The target is a PadR family transcriptional regulator from Faecalibaculum rodentium. The site considered here is a mostly helical surface, with loop and strand residues alongside, and the binder is a nanobody (VHH). All structures and binding outcomes below come from computation, and none has been measured.

Target sequence: MYENDLPLTESMFYILLALHEPRHGYAITQAVEQMTCSRVKLGAGTLYGALKTMQKKGWIEPCGEAPGSRGKKEYRLTREGSEVFEAETERMKEALKNAERVL

Starting nanobody: QVQLQESGGGLVQPGGSLRLSCAASGRTEDIIGGSWFRQAPGKEREFVAVALVSVDLTFYADSVQGRFTVSRDDAKNTVYLQMNSLKPEDTAVYYCAILAPESPHTLYTYWGQGTQVTVSS

Backbone model:
Amino acid sequence: MYENDLPLTESMFYILLALHEPRHGYAITQAVEQMTCSRVKLGAGTLYGALKTMQKKGWIEPCGEAPGSRGKKEYRLTREGSEVFEAETERMKEALKNAERVL
Amino acid sequence: QVQLQESGGGLVQPGGSLRLSCAASGRTEDIIGGSWFRQAPGKEREFVAVALVSVDLTFYADSVQGRFTVSRDDAKNTVYLQMNSLKPEDTAVYYCAILAPESPHTLYTYWGQGTQVTVSS
């Protein structure tokens, strides 16, 4: 269980979602902007700070051999990263279910 | 550990439809998601669509939004791509990709062999 890691920051959540396929850094920002209709825009410092943190936590890892990468450093989700993403999703579902009691 | 079998490609006129299928076999119980990519000659592979399993979420590339629908049938371990209103620029080799565990720590993207879709008169 990932109780001490939750809640994720909004940036971490969307980066993990985007990394359900391998992506280099710029592609991550494009995917996050698309998913959020440009509400979430990741600056370079925020992006690479979050990537560094999540790599240290073992949630993502670099991968250098994705087809069509053209030598750009790509990142991919680890099994632990997938599991923490699912735990955060379940936390949000619980919160929504409880909120629906008064909506 | 996961084997993929793609089908459904072919030649179609502009405005037409095709449905691609990607059946997974082997160790399929831990599949995290299924996606579609495409690659035209001389171009980079590009993302088309993804369907995530546990969170039941789909999303699409801008170029296909509203025209393509990704879905999955968990009983058959199959991911589908319904392609409507096809345009000549949709011509490409389409690849299914399945994200699943490879080891206790590592996820792996398993790739299909590709299926040709050609949209021309």

On the target, the helices contribute L17, H20, A31, Q34, M35, R79, E80, S82, F85, E86, T89, E90 and K93. The strands supply E61, R76 and L77, and the loops E21, P22, R23 and T78. Numbering is sequential along each chain and follows no antibody scheme. Each step makes one or more swaps in the incumbent, the best design so far, and is judged against it. The starting nanobody cannot be placed on the target with confidence, so its residues begin with no known partners.

The first step is L99I, in the binder's CDR3. Relative to the incumbent, predicted binding deteriorates. The variant cannot be placed reliably either. Isoleucine keeps leucine's size but branches closer to the backbone, so shape may matter here. Leucine stays.

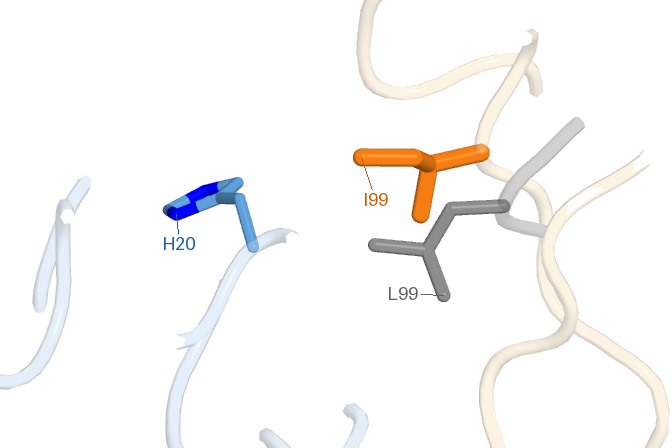
L99I near target H20, with the old side chain in gray, the new one in orange and target residues in blue. In every panel, a dashed line is a polar contact in that particular model; the discussion ignores those that don't recur across predictions.

L107T puts a small polar side chain in place of another CDR3 leucine. The binder bearing it is predicted to underperform the incumbent. No dependable pose emerges, so the loss of hydrophobic surface is only a possible cause.

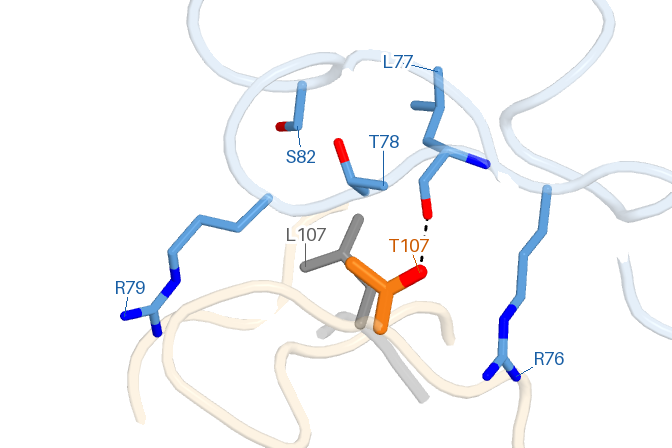
L107T with target R76, L77, T78, R79 and S82.

V55S trades a CDR2 valine for serine. Adding it is expected to make binding weaker. Serine offers a hydroxyl and less nonpolar bulk, but with the placement still uncertain, no contact accounts for the result.

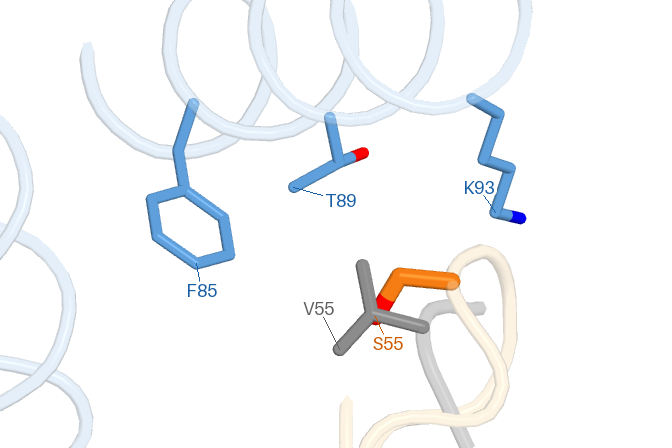
V55S with target F85, T89 and K93.

L52A cuts a CDR2 leucine back to a methyl group. Modelled binding falls below the incumbent's. The pose remains unresolved, though the result suggests that the position has a use for a larger side chain.

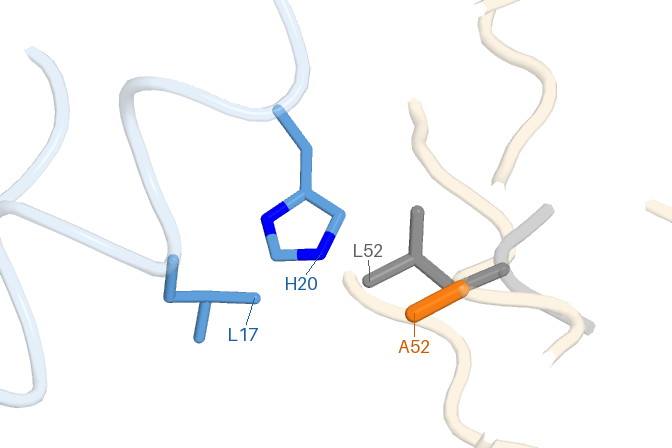
L52A with target L17 and H20.

H105T+L107I puts β-branched residues at two CDR3 positions, neither with an established partner. This binder is predicted to trail the incumbent. It has no trustworthy pose, and the cost cannot be divided between the swaps.

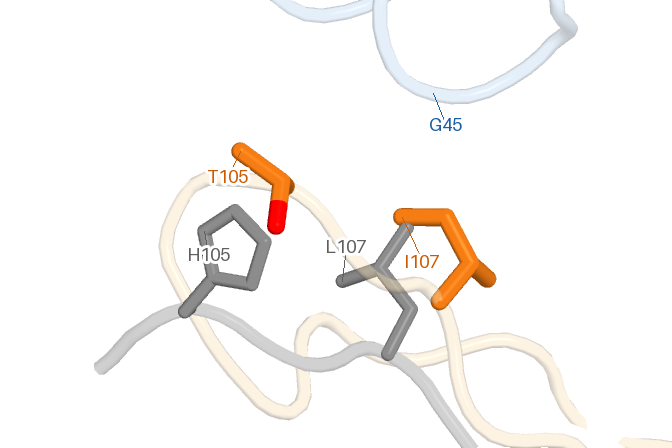
H105T+L107I near target G45, with the old binder laid onto the new pose.

F59E replaces an aromatic ring in CDR2 with a carboxylate. The swap is expected to weaken binding. There is again no firm placement to inspect, but a charge would be a poor substitute if the ring's role is to bury nonpolar surface.

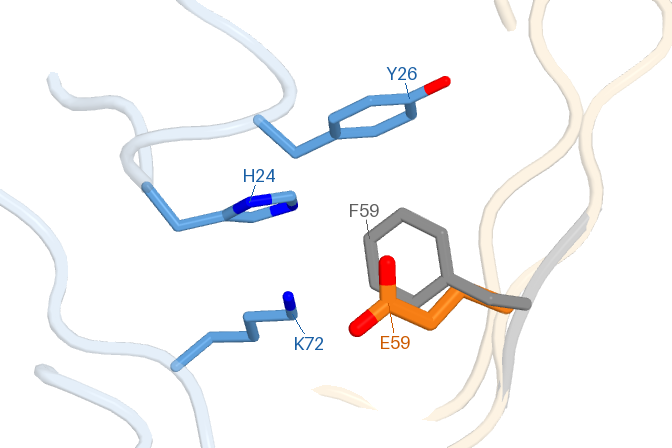
F59E with target H24, Y26 and K72, the old binder laid onto the new pose.

L57M+F59L+P101W changes two CDR2 hydrophobes and puts tryptophan in place of a CDR3 proline. Against the incumbent, computed binding declines. The pose is still uncertain, and no single swap can be blamed. The starting sequence remains the incumbent.

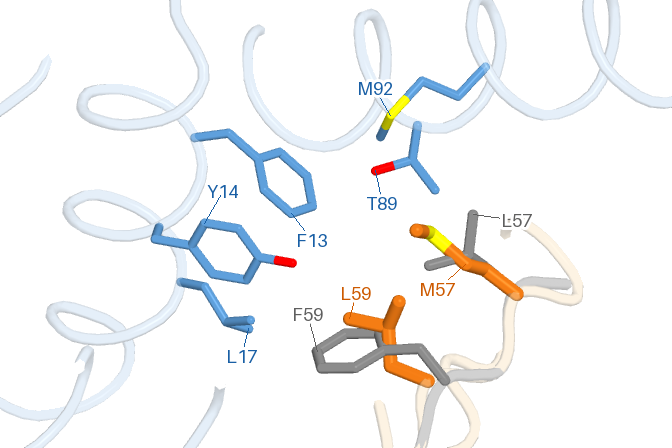
The L57M and F59L swaps with target F13, Y14, L17, T89 and M92, the old binder laid onto the new pose.

S54K gives CDR2 a long, positively charged side chain where serine has no assignable contact. The binder bearing it is predicted to outperform the incumbent. The complex now takes a credible pose, with K54 lying against target E86. A lysine beside a glutamate plausibly helps through both reach and charge, although the modelled contact is packing and no salt bridge is established. S54K is carried forward.

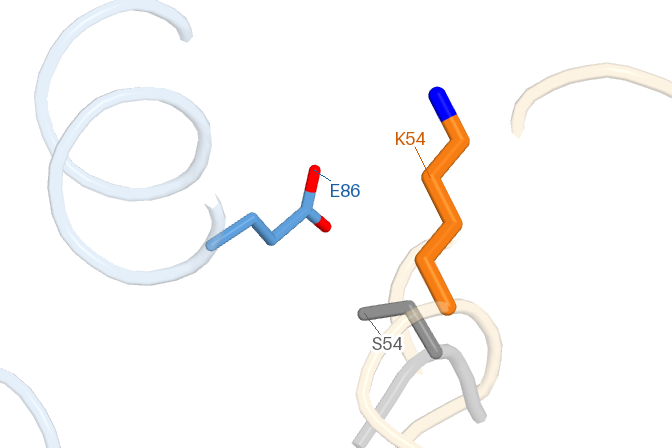
S54K with target E86.

L57I+F59W alters two CDR2 residues: L57 only grazes target L17, while F59 rests on M35. Adding the pair is expected to make binding tighter. I57 packs against L17 and F85, and W59 spans L17 and M35, while the binder's V55 gives up its contact with F85. The broader ring and the rebranched side chain seem to cover this hydrophobic patch more fully, though neither can take the credit alone. Both join the incumbent.

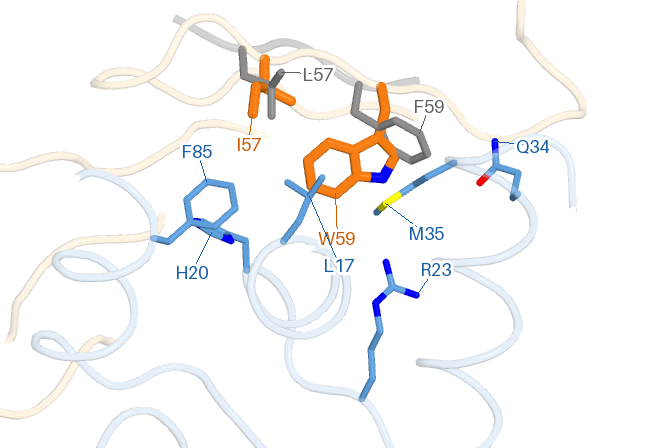
L57I+F59W with target L17, H20, R23, Q34, M35 and F85.

L107A shortens the CDR3 leucine that lies across target L77, T78 and R79. Predicted binding deteriorates sharply, and the model can no longer place the binder with confidence. A methyl group probably cannot cover the nonpolar parts of that stretch. Together with the earlier L107T result, this marks the leucine as a likely anchor, and it stays.

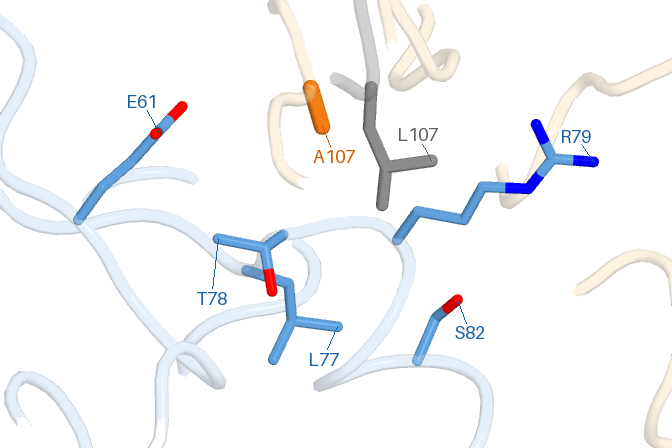
L107A with target E61, L77, T78, R79 and S82.

W59F+L99G shrinks the tryptophan that meets target L17 and M35 and removes the CDR3 side chain that sits against H20. This binder is predicted to fall far short of the incumbent. Its pose becomes unreliable. Both swaps take away packing surface, and glycine may also loosen the loop, so either could be responsible.

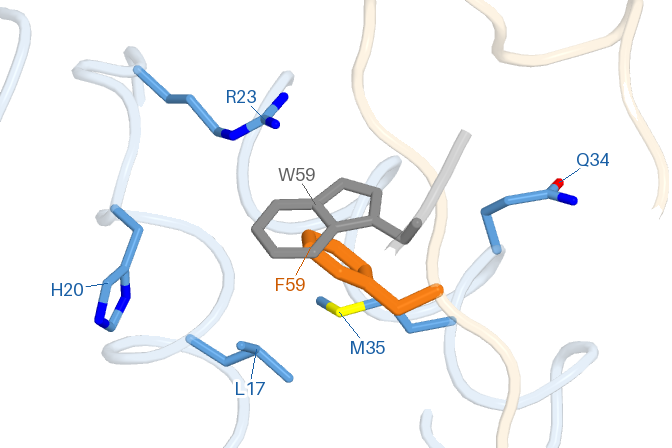
The W59F swap with target L17, H20, R23, Q34 and M35.

K54S+W59F+T106G restores two starting residues and puts a glycine in CDR3. In the incumbent, K54 meets target E86, W59 meets L17 and M35, and T106 brushes E61, R76 and R79. The combination is expected to make binding much weaker. No convincing pose survives. Losing the lysine is a reasonable suspect, given its earlier effect alone, but the other swaps are not cleared.

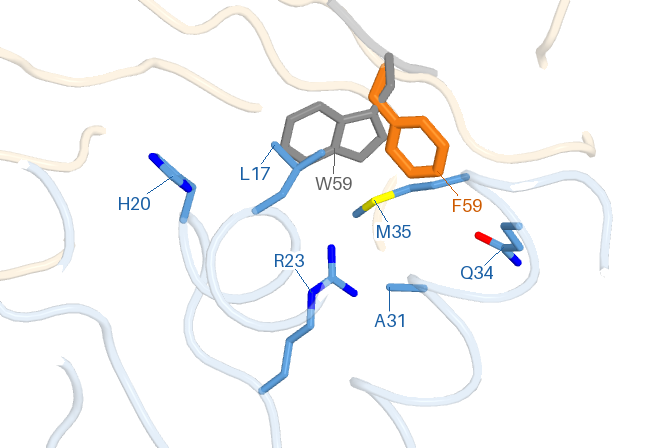
The W59F swap with target L17, H20, R23, A31, Q34 and M35.

I32Q+W59F+L107E touches every CDR. I32 lightly contacts target H20 and S82, W59 covers L17 and M35, and L107 rests along L77, T78 and R79. Computed binding drops far below the incumbent's, and the placement is lost. A glutamate near R79 might look attractive, but it replaces a hydrophobic contact that appears important. W59F has now appeared in several large losses, always with other swaps, so its own cost is unknown.

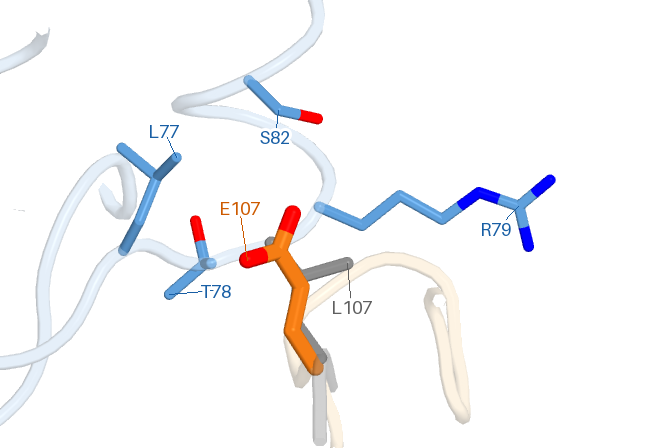
The L107E swap with target L77, T78, R79 and S82, the variant laid onto the earlier design's pose.

L52T places a smaller, polar residue where the CDR2 leucine presses on target H20. The binder bearing it is predicted to underperform the incumbent. The pose holds, but T52 only skims H20. Elsewhere, the binder's I57 loses its packing with L17, and its D62 loses a hydrogen bond to Q34. As with alanine, the likely problem is too little hydrophobic bulk, and L52 is retained.

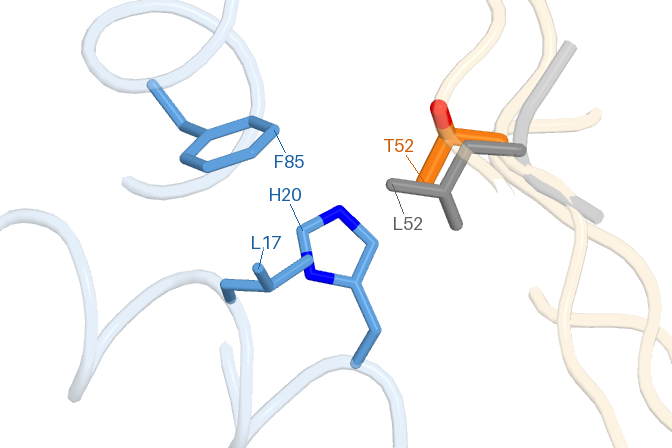
L52T with target L17, H20 and F85.

I57Q puts an amide in place of the isoleucine that lies against target L17 and F85. Adding it is expected to weaken binding greatly. The binder no longer settles into a dependable position. A leucine and a phenylalanine offer no side-chain hydrogen bonds, so glutamine would probably shed water there and get little in return.

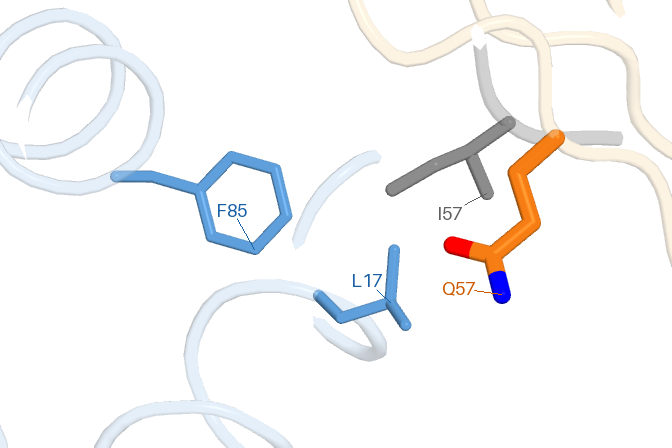
I57Q with target L17 and F85.

D30N+L99N neutralizes a CDR1 aspartate at the fringe of target R79 and makes a polar residue of the leucine on H20. Relative to the incumbent, predicted binding deteriorates severely, and the pose cannot be trusted. Every replacement of L99 so far has come with a loss, which points to the leucine, but removing a negative charge near R79 could also contribute.

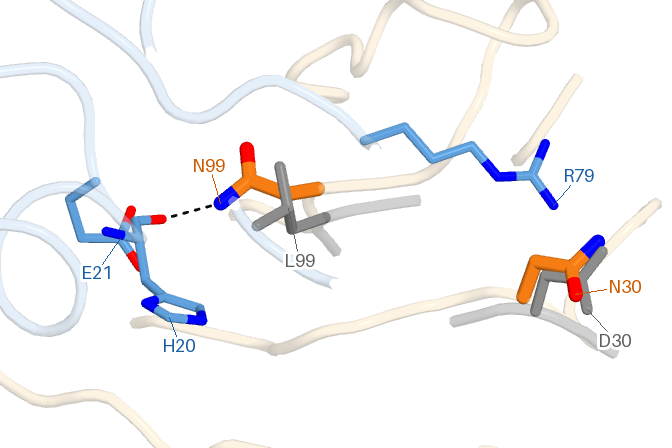
D30N+L99N with target H20, E21 and R79.

P101D introduces an acid at the CDR3 proline that packs against target R79. This binder is predicted to perform far below the incumbent. It has no reliable pose, despite the prospect of pairing with the arginine. Proline may be holding the loop in shape, and nearby target acids such as E80 may repel an aspartate. P101 stays.

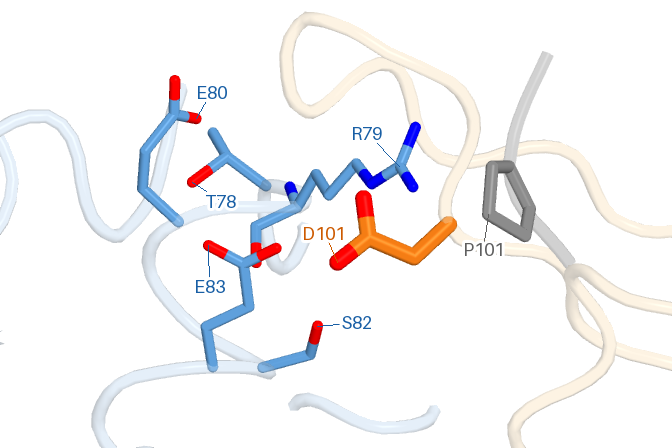
P101D with target T78, R79, E80, S82 and E83, the variant laid onto the earlier design's pose.

V50L lengthens a CDR2 valine that makes no consistent contact with the target. Adding it is expected to tighten binding. L50 just reaches H20 and E21, and the binder's L52 gains packing against F85. The direct contacts are light, so some of the benefit may come from seating the neighboring side chains better. V50L enters the incumbent.

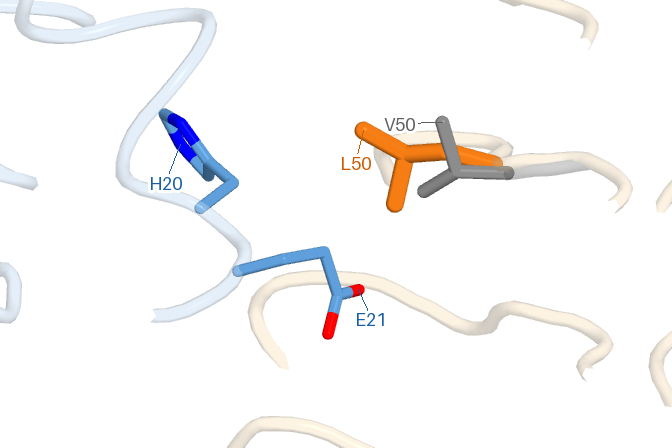
V50L with target H20 and E21.

G33S+L52I+S103G makes a swap in each CDR. G33 has no lasting target contact, L52 lies against H20 and F85, and S103 grazes R79. Relative to the incumbent, predicted binding improves. S33 now brushes H20, I52 keeps the leucine's partners, and G103 still only skims R79. The binder's L50 settles more firmly on H20, while its I32, F47 and I57 lose their packing with S82, E21 and L17, respectively. A closer fit around H20 may be the reason, but these mixed changes do not clearly explain the gain or assign it to one swap. All three are kept.

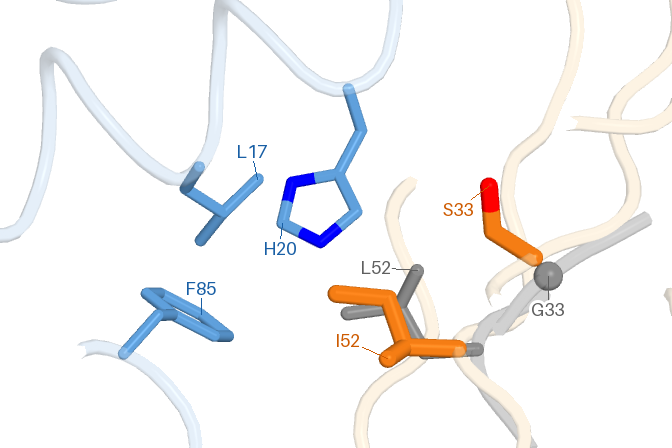
The G33S and L52I swaps with target L17, H20 and F85.

That variant is the best design overall, carrying G33S+V50L+L52I+S54K+L57I+F59W+S103G. It is predicted to bind far better than the start, and its interface is modelled with confidence.

Final nanobody: QVQLQESGGGLVQPGGSLRLSCAASGRTEDIISGSWFRQAPGKEREFVALAIVKVDITWYADSVQGRFTVSRDDAKNTVYLQMNSLKPEDTAVYYCAILAPEGPHTLYTYWGQGTQVTVSS

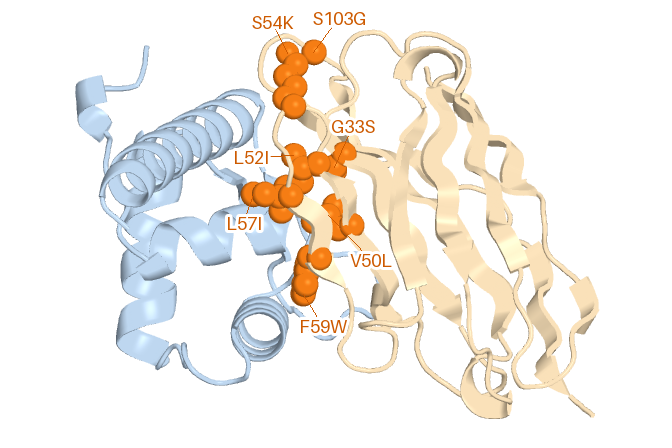
The whole final complex, with the target in pale blue, the binder in pale orange and the side chains that differ from the start as orange spheres.

The predictions favor a binder that surrounds target H20 and covers F85 with sizeable aliphatic side chains. In the final model, L50, I52 and L99 gather on H20, while I52 and I57 meet F85. Position 52 accommodates leucine or isoleucine, whereas position 99 prefers leucine. Position 59 appears suited to a large aromatic, with W59 ending up against target A31 and M35. Beside this patch, the models favor lysine at 54 against E86, and valine at 55, which meets E86 and T89.

In CDR3, they favor leucine at 107 across target L77, T78 and R79, and proline at 101. The binder's H105 pairs backbone to backbone with R79, and both hydrogen-bonds to and packs against E80. Target E21 takes a hydrogen bond from the binder's S35 and contacts framework F37. None of these last three binder residues is tested alone, so their value is inferred from the structure.

The predictions argue against small or polar residues at 52, 55 and 107, a polar residue at 57, and acids at 59 and 101. Above all, they discourage trading a packed hydrophobic side chain for a charge simply because target R79 is close by.